The target is the molybdopterin synthase sulfur carrier subunit from Nesterenkonia.

Target sequence: MSEHETRAVTVRLYAAAAEAAGTHELTVAVDQHPLPLTQLLEELSGRSRELARVCGQSSCLVNGTRTRAEAGTVRPGDIVDVLPPFAGG

Starting minibinder sequence: MSRRELKREAKRELEELERLARERGFERFARKAEKALRYVERKEEPNYRKLLKIIATAIRLAERGLEEGVEVIFEQGKESFGDDEVIREIIRQ

Predicted complex (target, then binder):
Amino acid sequence: MSEHETRAVTVRLYAAAAEAAGTHELTVAVDQHPLPLTQLLEELSGRSRELARVCGQSSCLVNGTRTRAEAGTVRPGDIVDVLPPFAGG
Amino acid sequence: MSRRELKREAKRELEELERLARERGFERFARKAEKALRYVERKEEPNYRKLLKIIATAIRLAERGLEEGVEVIFEQGKESFGDDEVIREIIRQ
């Protein structure tokens, strides 16, 4: 297995984000690092319109630390948790 | 599910959250869960479905050791529910 040919970030998805993505986990290739978190979210948003909407309203953790999209970066091997807002409020 | 059944489920999930939070060292949230459980015992929560969604997500985050995630989810719950006494009690601690 050629793990050295692709570098990736693991994205874990919760609630409405998992629903929109059809999965609780996916990976995003990172060719250049550090990668701005906004660009990671743009990659997710390109996967579907519903996921784009949810990602725009979600909070993120990078390796367990709450991180604003406009301030954060990710590197290969990082884990990002996408936490959507709850319906009804 | 009936309101009574939803209440029972919310109590079960709060007990689970408390146990996980203590196991992970999230003592602040363990105490929040304990207090919310007492509150649910005494009061009629108007929206157990929303409460269950918040608790279920918090449990998943706690299982993964993500204390800041649990904080975010409870903060979002407060903003979503506004005047829900149970949610306010969990968040304001």

All the structures and changes in binding described here come from computation, not from experiment.

Round 1 tries L61W on the starting design, our initial baseline, and predicted affinity decreases sharply. The binder's Leu61, in helix 3, rests against the target's Tyr14 and Leu83. With tryptophan there, no reliable bound arrangement emerges, which suggests that the space between those residues suits a leucine but cannot take a bulky double ring.

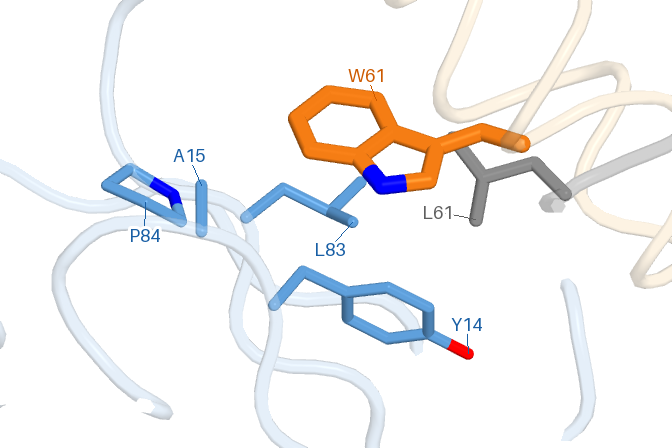
L61W near target Tyr14 and Leu83, with the old side chain in gray, the new one in orange and target residues in blue. Only one of the repeated predictions is pictured each time, with dashes for its possible hydrogen bonds; the discussion ignores those that don't recur across predictions.

Round 2, E68W+V72W+I73L+Q76V, is computed to be strongly unfavorable. All four sit in binder helix 4. In the baseline, Glu68 hydrogen bonds to the backbone of target Arg66, Val72 lies against target Arg66 and Leu83, Ile73 touches target Phe86, and Gln76 hydrogen bonds to target Ser59. The variant cannot be placed with confidence. Crowding by the tryptophans is plausible, but no single substitution can be blamed.

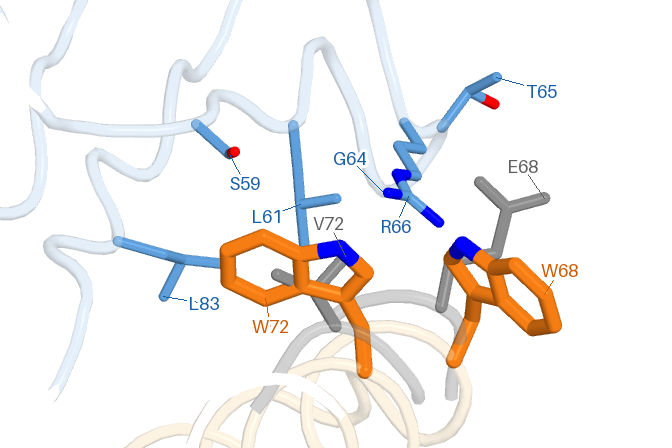
V72W and E68W with target Ser59, Thr65, Arg66 and Leu83.

In round 3, I73V increases predicted affinity and becomes the baseline. Valine keeps the isoleucine's contact with target Phe86 while being one carbon smaller. Perhaps that lets the ring settle more comfortably against helix 4. The contacts don't really explain the gain, since the only other change is that binder Ser80 loses its hydrogen bond to the Phe86 backbone.

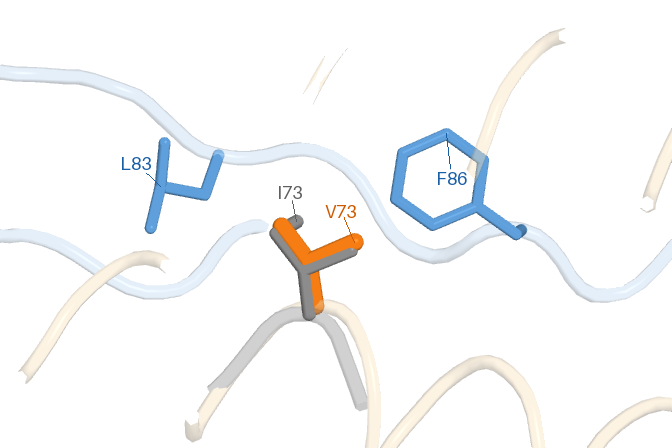
I73V beside target Leu83 and Phe86.

Round 4 brings K53R+L66E+V72W+V73I, and a large drop in predicted affinity follows. Binder Arg53 forms a salt bridge with target Glu19, Trp72 reaches target Ser59, and the restored Ile73 touches target Leu83 as well as Phe86. However, binder Gln76 loses its bond to Ser59. The binder's loop residue Leu66, which covered target Leu61, also becomes a glutamate close to target Asp81. Trading a hydrophobic contact for charge repulsion is a likely cost, though it is not isolated here.

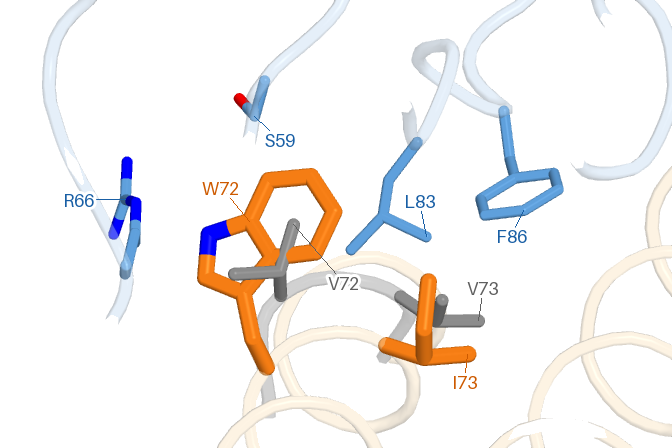
V72W and V73I with target Ser59, Arg66, Leu83 and Phe86.

For round 5, K50I+V73W+Q76W+S80W, the computed effect is highly unfavorable. Binder Lys50 only grazed the target's C-terminal tail, and isoleucine makes no lasting contact. All three tryptophans touch target Phe86, and the hydrogen bond from binder position 76 to target Ser59 disappears. That many large rings around one phenylalanine probably overfill the site.

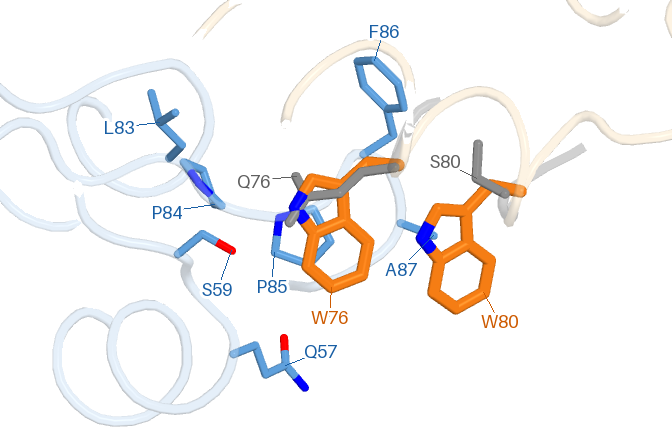
Q76W and S80W with target Ser59, Pro85, Phe86 and Ala87.

With R64V+G69Y+V72K+Q76K in round 6, predicted affinity falls steeply. Binder Val64 cannot make the arginine's hydrogen bond to target Tyr14, Lys72 gives up the valine's contacts with target Arg66 and Leu83, and Lys76 touches target Phe86 instead of bonding to Ser59. Binder Tyr69 does reach target Leu61 and Leu83, but binder Glu68 and Glu75 both lose their hold on Arg66. It may be that a ring in place of glycine pushes helix 4 away, or that the lysines are unwelcome near a target arginine.

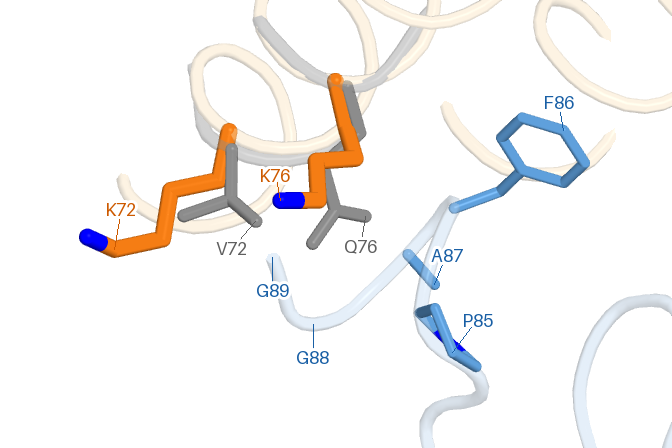
Q76K and V72K with the target's Pro85 to Gly89, the old binder overlaid on the new pose.

Round 7 tests K53R alone and leaves predicted affinity essentially unchanged, so the baseline keeps its lysine. Arginine preserves the contact with target Phe86 and adds a salt bridge to target Glu19, while binder Ser80 regains its backbone hydrogen bond. An exposed salt bridge often earns little because both charges are already well solvated, which may apply here. The result also suggests that the loss in round 4 comes from the other substitutions.

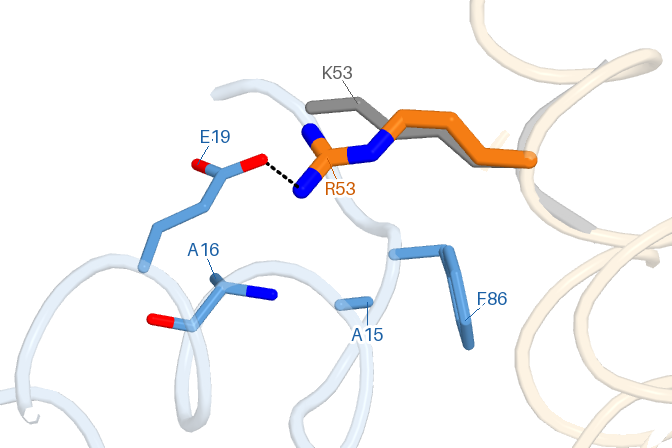
K53R with target Ala15, Glu19 and Phe86.

L61Q, in round 8, is computed to be unfavorable. The binder's glutamine still touches target Leu83 and now hydrogen bonds to target Tyr14. Nearby, binder Arg64 gains a salt bridge with target Asp81, while binder Leu66 slips from target Leu61 toward Gly64. The new polar contacts apparently fail to repay the lost hydrophobic packing. Together with round 1, this points to a medium-sized nonpolar side chain at binder position 61.

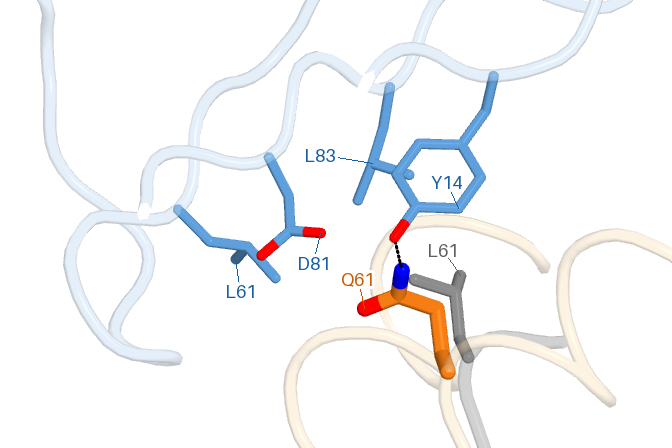
L61Q with target Tyr14, Leu61, Asp81 and Leu83.

Round 9 combines K50Y+I54K+R64I+L66M, and predicted affinity decreases greatly. No dependable complex is modelled, so only the old contacts can guide us. Binder Ile54 supported target Phe86, Arg64 bonded to target Tyr14, Leu66 covered target Leu61, and Lys50 brushed the tail. A charge placed against the Phe86 ring is one reasonable suspect among the four.

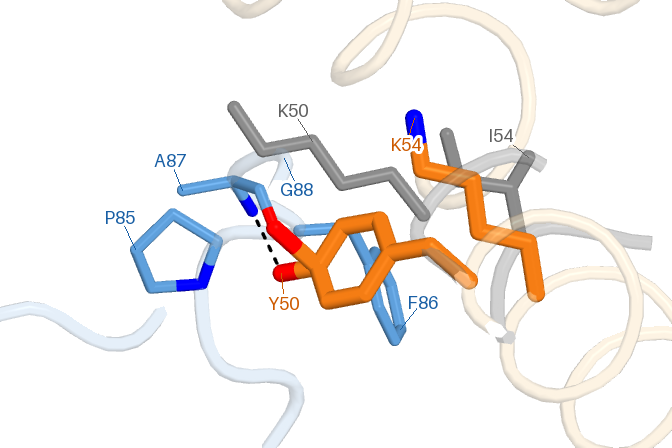
K50Y and I54K with target Pro85, Phe86, Ala87 and Gly88.

In round 10, K53Y is computed to be about neutral and is not kept. Tyrosine maintains the contact with target Phe86, adds one with target Ala15 and hydrogen bonds to target Glu19. Since lysine, arginine and tyrosine perform alike, this helix 3 position seems tolerant, and reaching Glu19 brings no evident reward.

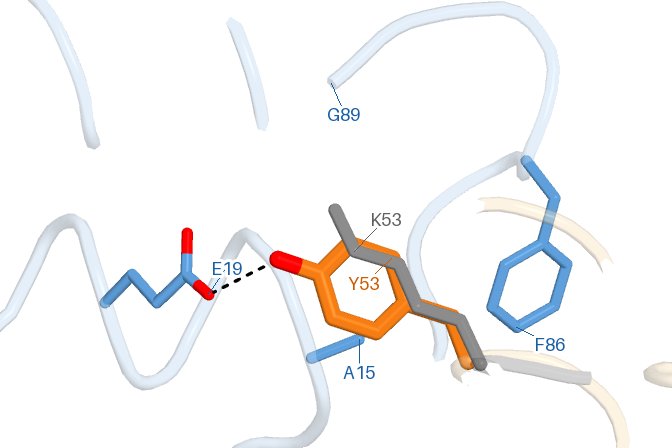
K53Y with target Ala15, Glu19 and Phe86.

Round 11, Q76I+F81Y, makes no appreciable difference to predicted affinity, and the baseline stands. Binder Ile76 exchanges the hydrogen bond to target Ser59 for nonpolar contact with target Leu83, Pro85 and Phe86. Binder Val73 also reaches Leu83, while Leu66 loses target Leu61, so gains and losses may cancel. Neither phenylalanine nor tyrosine at binder loop position 81 engages the target consistently here.

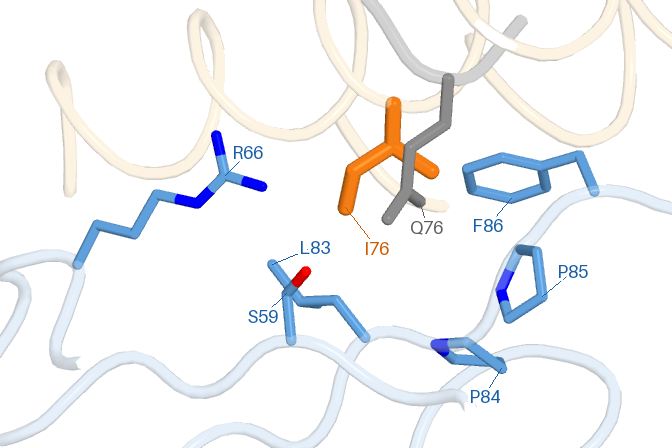
Q76I with target Ser59, Leu83, Pro85 and Phe86.

Round 12 applies I54S+T57M+L66E+E68W, which is computed to be very unfavorable. The substitutions alter the binder's contacts with target Phe86, Tyr14, Leu61 and Arg66, respectively, and the variant has no well-defined position on the target. Replacing two hydrophobic side chains with polar ones while enlarging two other residues probably disturbs too much of the interface at once.

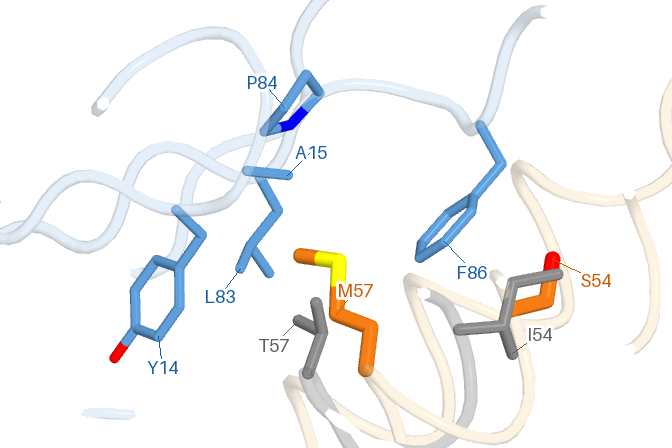
T57M and I54S with target Tyr14, Leu83 and Phe86.

In round 13, R60E+F81Y produces a large increase in predicted affinity, and the pair enters the baseline. Binder Glu60 lies against target Tyr14 just as the arginine did. Binder Tyr81 now contacts target Phe86 and Ala87, Ser80 bonds to the Phe86 backbone, and Gln76 adds a bond to the target's Leu83 backbone and a contact with Phe86. The tail thus looks better held. Glutamate might also ease the positive charge where binder Arg64 approaches target Arg12. F81Y brought no net gain alongside Q76I, but R60E is never tested alone, so the credit belongs to the pair.

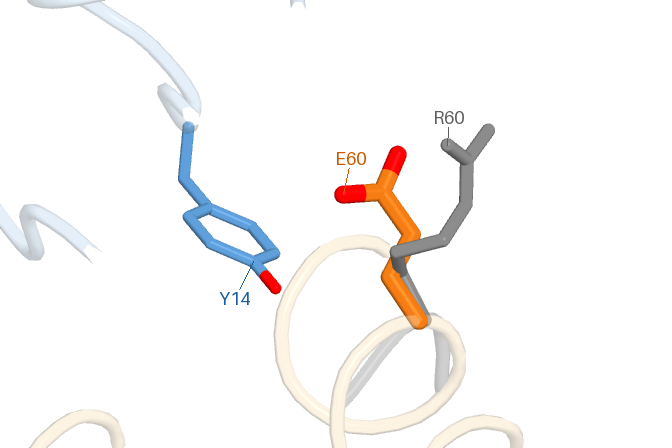
R60E beside target Tyr14.

Round 14 adds F26W+E44N+K50R+Q76I; predicted affinity rises, and all four are carried forward. Binder loop positions 26 and 44 have no persistent target contact before or after. Binder Arg50, unlike the lysine, reaches the target's terminal Gly89 and hydrogen bonds to its backbone, while Lys53 gains a bond to the target's Ala87 backbone. Binder Ile76 gives up the glutamine's hydrogen bonds and nestles against target Leu83, Pro85 and Phe86. Securing the end of the tail is an appealing explanation, since Q76I was part of a neutral pair earlier, but the contributions cannot be separated.

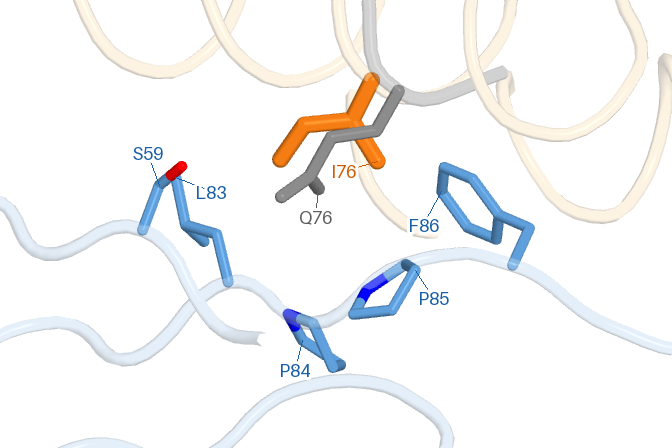
Q76I among target Ser59, Leu83, Pro85 and Phe86.

R50K+L66F, in round 15, lowers predicted affinity substantially. Back as lysine, binder position 50 lets go of target Gly89. Binder Phe66 moves off target Leu61 toward Asn63 and Gly64, while binder Glu68 loses target Arg66 and Thr57 loses target Tyr14. Both ends of the interface appear to loosen, so either substitution could be responsible.

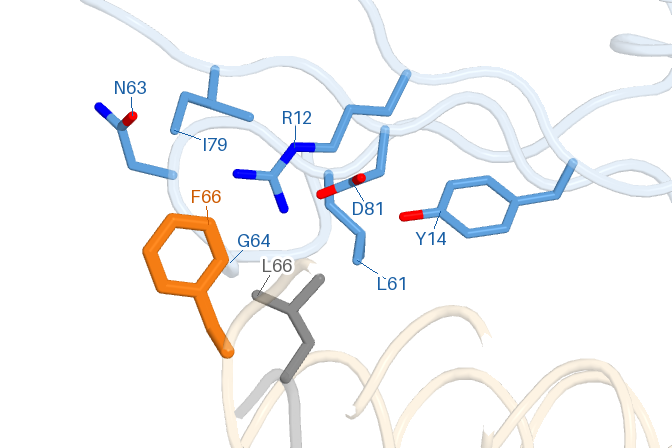
L66F with target Leu61, Asn63 and Gly64.

The computed outcome of round 16, E60K+L66K+E68A+I76N, is severely unfavorable, and the binding mode becomes uncertain. Binder Leu66 and Ile76, which covered target Leu61 and the Leu83 to Phe86 stretch, both turn polar. Alanine cannot reproduce binder Glu68's hydrogen bond to the target's Arg66 backbone. The new lysines also add positive charge facing a surface that carries Arg12 and Arg66, which may compound the loss.

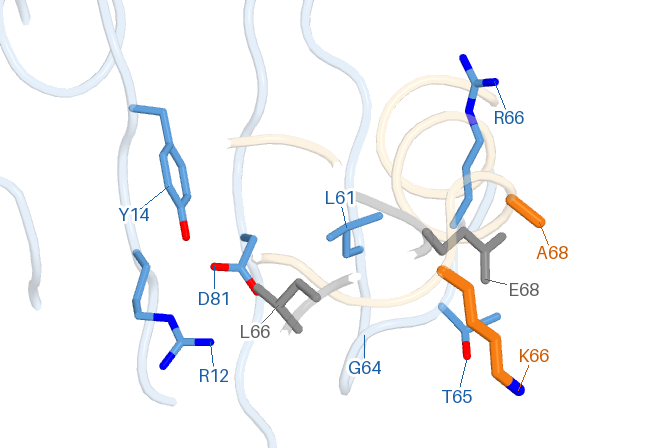
E68A and L66K with target Arg12, Leu61, Thr65 and Arg66, the variant superimposed on the earlier design's pose.

Round 17 introduces R50E+E68A+V73K+Y81N, and predicted affinity drops a long way, with no trustworthy bound structure. In the baseline, binder Arg50 holds target Gly89, Glu68 holds target Arg66, and Val73 touches target Leu83 and Phe86. Binder Tyr81 lies against Phe86 and bonds to the backbone of target Ala87 and Gly88. Putting lysine into a hydrophobic patch while removing these anchors offers several possible causes.

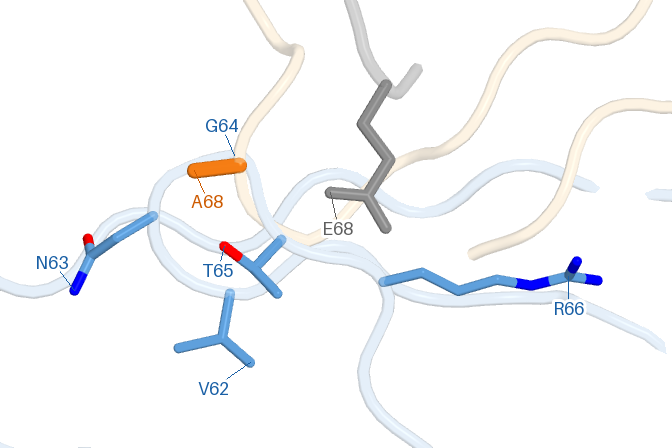
E68A near target Thr65 and Arg66, with the variant placed on the earlier design's pose.

In round 18, R50E+I54S is computed to be markedly unfavorable. Both new side chains only skim target Phe86, so the Gly89 hydrogen bond and the isoleucine's support of the ring are gone. Binder Arg49 also loses Gly89, and Lys53 and Tyr81 lose their bonds to the target's Ala87 backbone. Glutamate may repel the target's terminal carboxylate, and serine is probably too small and polar to seat Phe86.

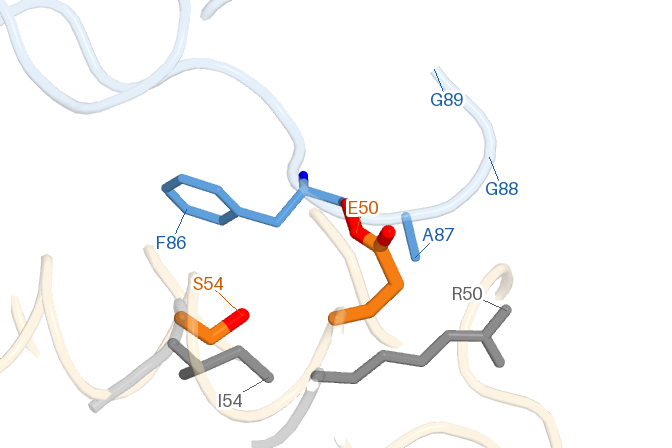
R50E and I54S with target Phe86, Ala87, Gly88 and Gly89.

Round 19 tries S80W by itself, and predicted affinity decreases. The binder's serine, at the end of helix 4, hydrogen bonded to the backbone of target Phe86. Tryptophan instead leans on target Gln57 and Pro85. Binder Tyr81 picks up a bond to Phe86 but loses the one to Ala87, and Lys53 loses both residues. The large ring seems to disturb the tail more than its new contacts are worth.

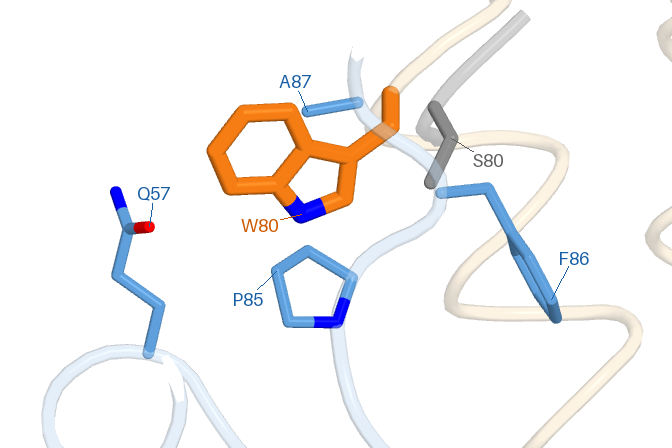
S80W with target Gln57, Pro85, Phe86 and Ala87.

The best design overall is the round 14 baseline, F26W+E44N+K50R+R60E+I73V+Q76I+F81Y relative to the start. Its interface is modelled with confidence, and its predicted affinity is far higher than that of the starting design.

Final sequence: MSRRELKREAKRELEELERLARERGWERFARKAEKALRYVERKNEPNYRRLLKIIATAIELAERGLEEGVEVVFEIGKESYGDDEVIREIIRQ

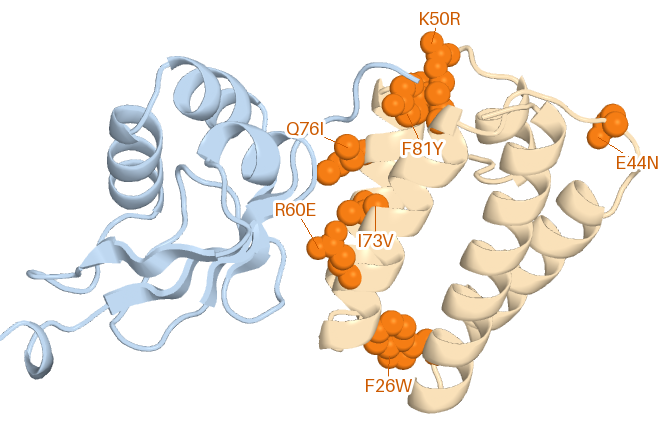
The whole final complex, with the target in pale blue, the binder in pale orange and side chains that differ from the start as orange spheres.

The predictions favor a binder that covers the target's Tyr14, Leu61, Leu83 and Phe86 with modestly sized, mostly nonpolar side chains. On the binder, that means leucine at 61 and valine at 73, both supported by single substitutions. Ile54, Thr57, Leu66, Val72 and Ile76 complete the surface, although the evidence for them comes from combinations.

Around that core, the models favor polar groups that hold the target's backbone. Binder Arg50, Lys53, a small Ser80 and an aromatic Tyr81 secure the tail from Phe86 to Gly89. Binder Glu68 and Glu75 engage target Arg66, while Arg64 and Glu60 meet target Tyr14. Position 53 accepts arginine or tyrosine about equally well.

The predictions argue against tryptophan at binder positions 61 and 80 and glutamine at 61. Less directly, they discourage bulky rings along the contact face of helix 4, charged or small polar residues in the hydrophobic core, and an acid at binder position 50. Extra contacts alone often bring no predicted gain, especially when they disturb the packing and backbone hydrogen bonds already in place.